Substitutions in a minibinder against a pentapeptide repeat-containing protein

The target is a pentapeptide repeat-containing protein from Alphaproteobacteria.

Target sequence: MPDLTSNCPACAALCCMALAFDAGPDFAFDKPAGLPCPNLTPDFGCQHFTHLEAAGFPGCVRYECKGAGQRVTQELFEGANWRDVPSLTRPMIAAFAAMRTVHEGLELLEAAARLGLPPSLEQERETLLEAYLPPAWTEASLAAFAASDTPAALRAFLPKLRDWV

Starting binder: ESPRLRRLFRRWHRILRFGHPEQQLDFAEELLDAGDNESHEVAEEVLGYWNLITRPRIEDRAMLARFERLFDRLWEQAERIRQRLAAQ

Structure prediction before any mutation:
């Protein structure tokens, strides 16, 4: 089971690069997806990290990648980063999007494990978990997972849990 | 997946990324008010997520009561959809 808590020091600031900001209550300015945030420091930190809300970025305070960022950076790209190797930008963005789908699903499947489900629902949970938790990911297997029916199968599973929460 | 369904999931993912728990319920209510099959599918994910991930962190009793009413609406709407499909 991977760490579902972000470890930003081990990440190439993938959320700050990959995700769009819409100017408003959550972000002080517009930023297109795939463009590095102007507030990034050379070491992939944020110049406003200790005062994000006061600086106009409460959306960044609430955001959680659930460990997808460090996993893409360290496991798929071996600690490389898109600043030193600009050709990695698009592959890292694509992998980050797919890994977020994986980690969001893992969070749900782990939470469902705590519910004491009946055998048929527990079997369905375990079957989904096997698909979400292979021995290893590659860029290709992440892309295939993101295009598969598995994310939709998890969505269809969630309403069945109502009586056990 | 239709273009509309893709847009609805993009809205959900932005709320999930940056929003408060109440915004998740606001979106679920909008989806249930719309009442079509695609909106219902997204509402299932939103309320399923809220039930499993968000609810344990909520102490506000009014918000919990609002969630329970929306989840009841989800089930009632699912029954209406099932009846429509059986009649086809």
């Amino acid at each position: 089971m991977p760490d579902l808590t972000s470890n930003c020091p081990a990440c190439a600031a993938l959320c700050c690069m990959a995700l769009a900001f819409d100017a408003g209550p959550d972000f002080a300015f517009d930023k297109p997806a795939g463009l590095p945030c102007p507030n990034l420091t050379p070491d992939f930190g944020c110049q406003h990290f200790t005062h994000l809300e006061a600086a106009g970025f409460p959306g960044c305070v609430r955001y959680e990648c659930k460990g997808a960022g460090q996993r893409v950076t360290q496991e798929l790209f071996e600690g490389a980063n898109w600043r030193d190797v600009p050709s990695l930008t698009r592959p890292m963005i694509a992998a980050f999007a797919a890994m977020r789908t994986v980690h969001e699903g893992l969070e749900l499947l782990e939470a469902a494990a705590r519910l004491g489900l009946p055998p048929s629902l527990e079997q369905e949970r375990e079957t989904l978990l096997e698909a979400y938790l292979p021995p290893a990911w590659t860029e290709a297997s992440l892309a295939a997972f993101a295009a598969s029916d598995t994310p939709a199968a998890l969505r269809a599973f969630l309403p069945k849990l109502r009586d056990w929460v | 997946e239709s273009p509309r369904l893709r847009r609805l999931f993009r809205r959900w993912h932005r709320i999930l990324r940056f929003g408060h728990p109440e915004q998740q319920l606001d979106f679920a209510e909008e989806l249930l008010d719309a009442g079509d099959n695609e909106s219902h599918e997204v509402a299932e994910e939103v309320l399923g997520y809220w039930n499993l991930i968000t609810r344990p962190r909520i102490e506000d009793r009014a918000m919990l009561a609002r969630f329970e009413r929306l989840f009841d609406r989800l089930w009632e709407q699912a029954e209406r959809i099932r009846q429509r499909l059986a009649a086809q």

All structures and binding effects described here are computed predictions rather than experimental measurements.

Round 1. What does F9E + E44F do to the starting binder, the first template?

Result: Predicted affinity is essentially unchanged, so the template stays. In binder helix 1, Glu9 gives up Phe9's contact with target Arg155. In helix 3, Phe44 lies against target Pro159 as Glu44 did, and binder Arg57 gains a salt bridge to target Glu107. Loss and gain may cancel.

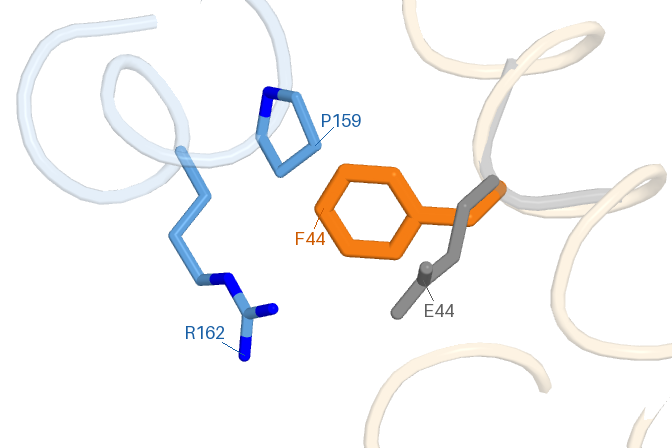
E44F near target Pro159 and Arg162, with the old binder overlaid on the new pose (old side chain gray, new orange, target residues blue). These views use one predicted model apiece and draw its polar contacts as dashes; only those that persist from model to model count as bonds in the text.

Round 2. How does H13Q + G48Y fare?

Result: Predicted affinity increases greatly, and this variant becomes the template. Binder Gly48 only grazed target Leu158, whereas Tyr48 rests against Leu158, Pro159, Arg162 and Val165 and hydrogen-bonds to the Pro159 backbone. Binder Gln13 merely brushes target Glu104, and binder Asp72 loses its salt bridge to Arg162. The ring filling empty space probably explains the gain, though neither substitution is tested alone.

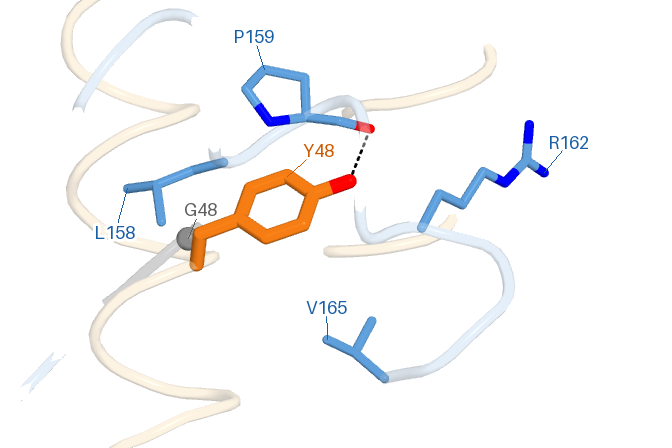
G48Y with target Leu158, Pro159, Arg162 and Val165.

Round 3. What follows from L16Y + L52Y?

Result: The pair is predicted to be very damaging. In the template, Leu52 nestles against target Leu108, Ala111 and Leu115, while binder Leu16 hardly reaches target Glu104. The variant cannot be placed reliably, so crowding of that hydrophobic patch by tyrosine is only a possibility.

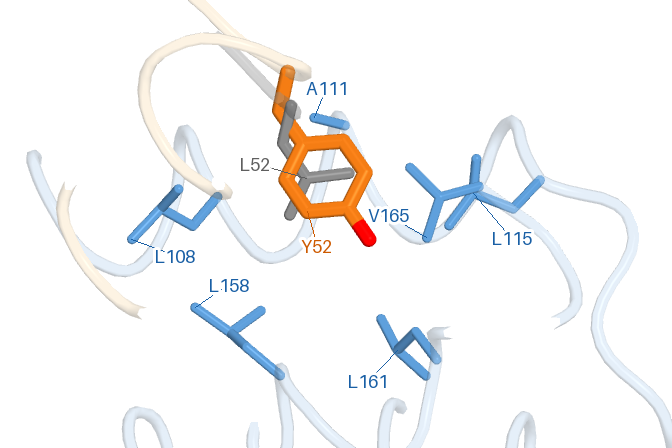
L52Y with target Leu108, Ala111 and Leu115.

Round 4. What about F9E + L52V?

Result: The variant is predicted to bind far more weakly, with no dependable bound structure. Since F9E was tolerated in round 1, suspicion falls on binder Val52, which may be too short for the hydrophobic patch and is less suited to a helix than leucine.

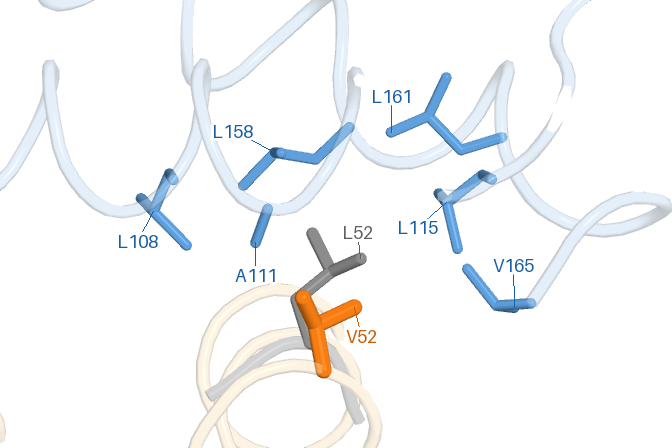
L52V with target Leu108, Ala111 and Leu115.

Round 5. How does F9Q + G19E compare with the template?

Result: It is predicted to be tolerated, without benefit, and is not kept. Binder Gln9 retains little contact with target Arg155. In the binder loop, Gly19 skimmed target Arg62; Glu19 forms a salt bridge with target Lys66 but sits near target Glu107, so repulsion may offset attraction.

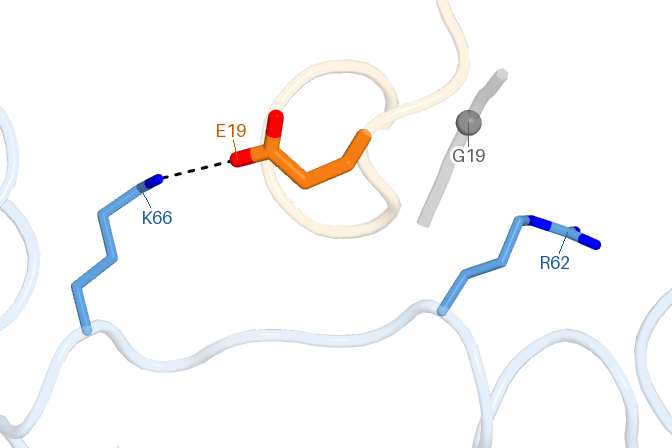
G19E near target Arg62 and Lys66, with the old binder overlaid on the new pose.

Round 6. What does E44Y do alone?

Result: Predicted affinity decreases sharply. Binder Tyr44 still meets target Pro159, while binder Phe9 leaves target Arg155 and binder Arg57 pairs with target Glu107. Round 1 showed similar shifts without penalty, so the contacts do not explain the drop.

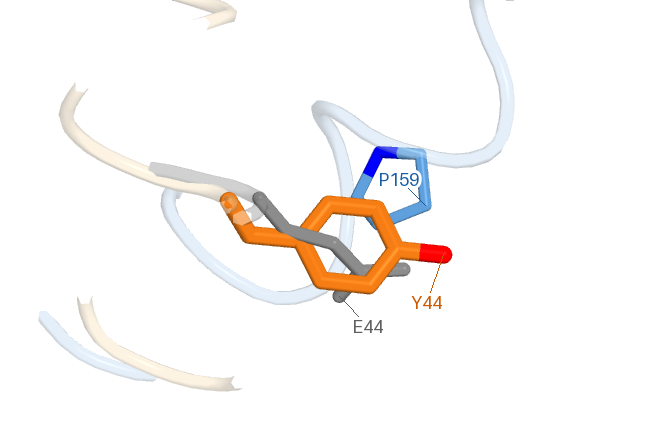
E44Y beside target Pro159.

Round 7. What is the effect of F18L + I53Y?

Result: Much weaker binding is predicted, and the binder's placement becomes uncertain. The template's Phe18 contacts target Leu19, Phe27, Gly59 and Tyr63, and its Ile53 lies against target Glu107 and Leu108. Leucine may underfill the first, partly aromatic site, or tyrosine may overfill the second.

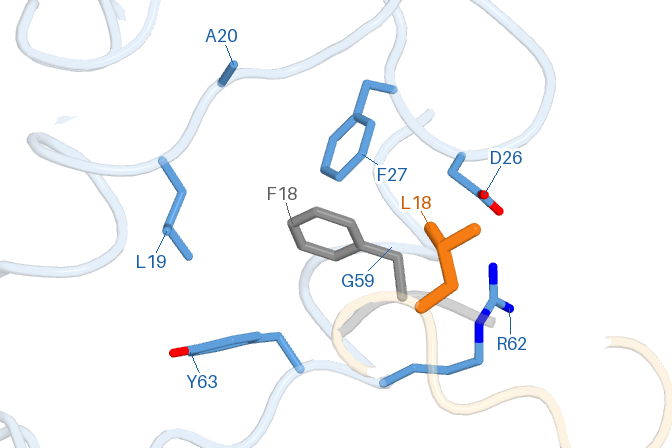
F18L overlaid on the template's pose, near target Leu19, Phe27, Gly59 and Tyr63.

Round 8. What happens with Y48F + W75Q?

Result: Predicted affinity decreases steeply. Lacking a hydroxyl, binder Phe48 loses the hydrogen bond to target Pro159, along with contacts to Leu158 and Val165. In binder helix 4, Gln75 scarcely reaches target Arg162, against which Trp75 rested. Either loss of packing could be responsible.

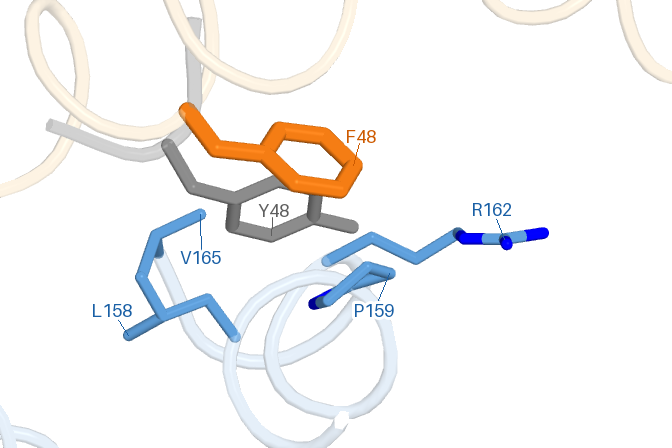
Y48F with target Leu158, Pro159, Arg162 and Val165.

Round 9. How does R17E + L52Y turn out?

Result: It is predicted to be highly damaging. Binder Arg17 sat near the like-charged target Arg100, and Glu17 makes a salt bridge there instead. Binder Tyr52 leaves target Ala111 and reaches Leu158, Leu161 and Val165, but binder His20 and Glu44 lose their contacts. The larger ring may unseat the binder, outweighing these attractive-looking additions.

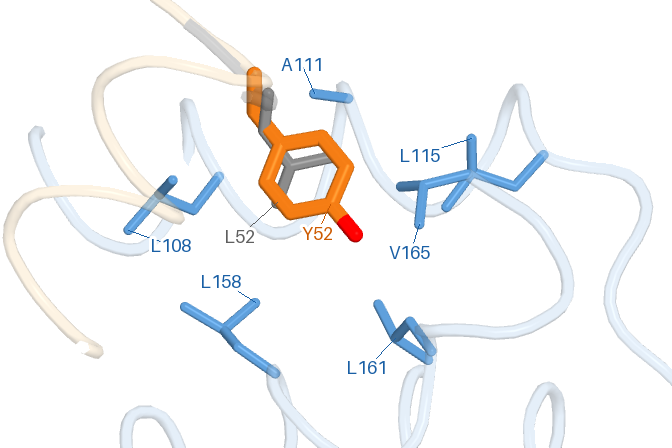
L52Y with target Ala111, Leu158, Leu161 and Val165.

Round 10. What does I53G do alone?

Result: The variant is predicted to bind much more weakly. Binder Gly53 has no side chain to cover target Glu107 and Leu108. Lost hydrophobic packing is the likely cause, perhaps compounded by glycine loosening helix 3.

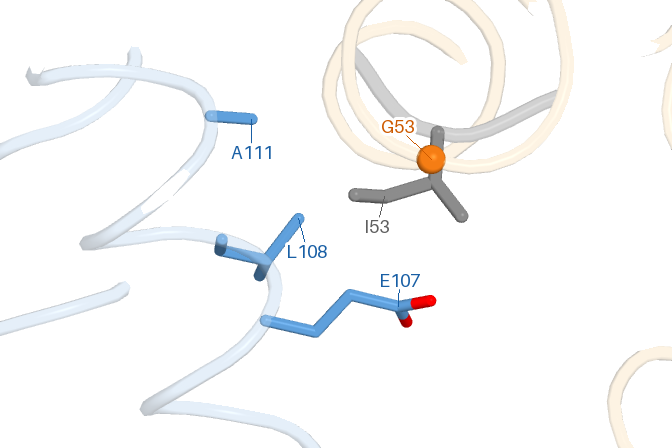
I53G with target Glu107, Leu108 and Ala111.

Round 11. What comes of F18A + G19W?

Result: Predicted affinity decreases greatly, and no reliable complex emerges. Alanine removes the binder ring that met target Phe27 and Tyr63. That is a plausible cause, although bulky tryptophan replacing a flexible glycine could also distort the binder loop.

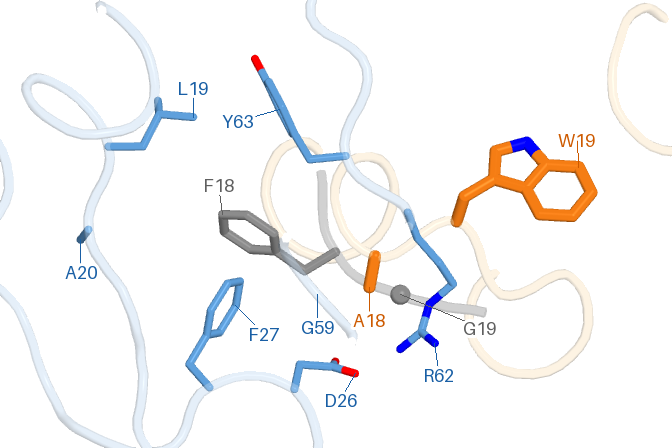
F18A + G19W near target Phe27, Arg62 and Tyr63.

Round 12. How does L16R + I53Y perform?

Result: This pair is predicted to be severely damaging, again without a trustworthy placement. It shares binder Tyr53 with round 7, suggesting that the ring fits poorly against target Glu107 and Leu108, but binder Arg16 may contribute.

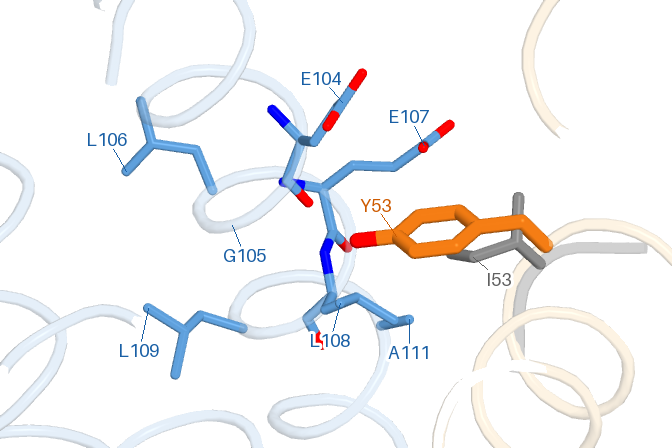
I53Y overlaid on the template's pose, near target Glu104, Glu107 and Leu108.

Round 13. What does H20Q + W75I change?

Result: The variant is predicted to bind more tightly and becomes the template. Binder Gln20 stays against target Arg62 without His20's hydrogen bond, and binder Ile75 preserves packing with target Arg162. Elsewhere, binder Arg14 gains a hydrogen bond to the target Ala20 backbone, and binder Arg57 a salt bridge to target Glu107. The binder may settle better overall, but neither substitution can be credited separately.

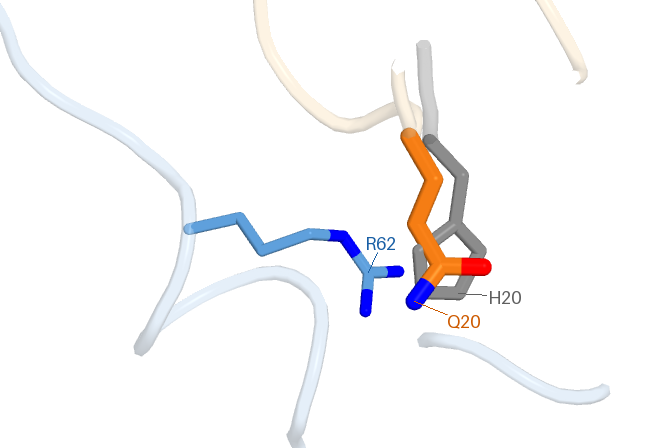
H20Q beside target Arg62.

Round 14. What does F9R do alone?

Result: It is predicted to be advantageous and joins the template. Like Phe9, binder Arg9 lies against target Arg155, now bringing two positive charges together. Its long side chain keeps packing that glutamate and glutamine largely lost, but the contacts do not explain why it beats phenylalanine.

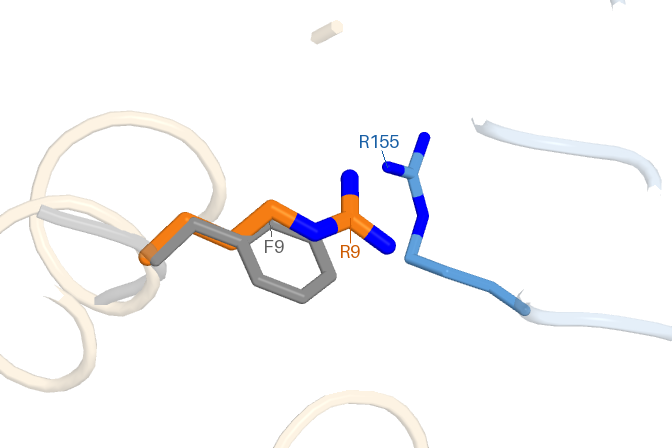
F9R beside target Arg155.

Round 15. How does R17H + L52Y fare?

Result: Predicted affinity decreases sharply, so the template stays. Binder His17 trades Arg17's salt bridge with target Glu104 for hydrogen bonds to target Arg100 and Glu104. Binder Tyr52 abandons target Leu108, Ala111, Leu115 and Val165 for Leu158 and Leu161, and binder Tyr48 loses its hydrogen bond. Tyrosine again appears too large at position 52, though it is never tested alone.

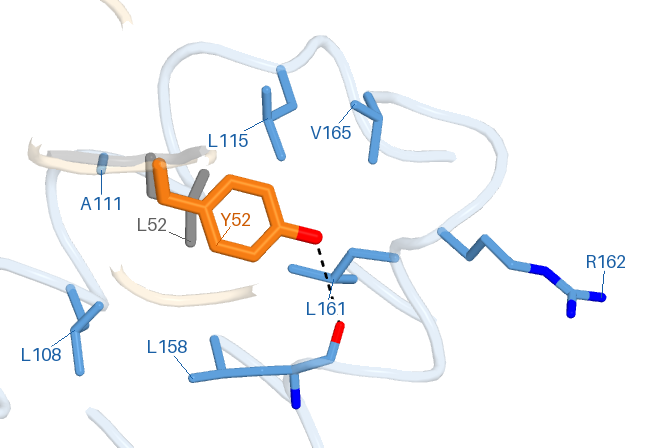
L52Y with target Leu108, Leu115, Leu158 and Leu161.

The best design carries F9R + H13Q + H20Q + G48Y + W75I and is predicted to bind far more tightly than the starting binder.

Final binder: ESPRLRRLRRRWQRILRFGQPEQQLDFAEELLDAGDNESHEVAEEVLYYWNLITRPRIEDRAMLARFERLFDRLIEQAERIRQRLAAQ

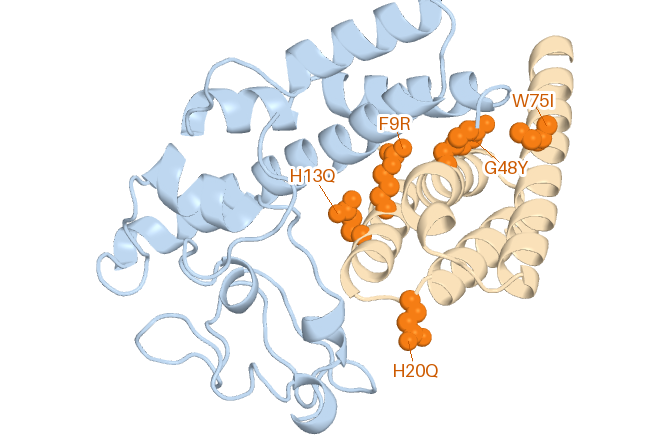
The final complex, with the target pale blue, the binder pale orange and side chains that differ from the start as orange spheres.

For this target, the predictions favor closely fitted hydrophobic side chains at four binder positions: tyrosine at 48, hydrogen-bonded to the target Pro159 backbone; leucine at 52, against target Leu108, Ala111 and Leu115; isoleucine at 53, against target Glu107 and Leu108; and phenylalanine at 18, beside target Phe27 and Tyr63. Of these, only position 53 is tested in isolation. Around them, the favored binder has Arg9, Gln20 and Ile75 lying against target Arg155, Arg62 and Arg162, respectively. It also has salt bridges from Arg14, Arg17 and Glu45 to target Asp22, Glu104 and Arg155.

The predictions argue against tyrosine or valine at binder position 52, glycine or tyrosine at 53, smaller side chains at 18, and tyrosine at 44. Preserving the hydrophobic fit appears to matter more than adding charge pairs.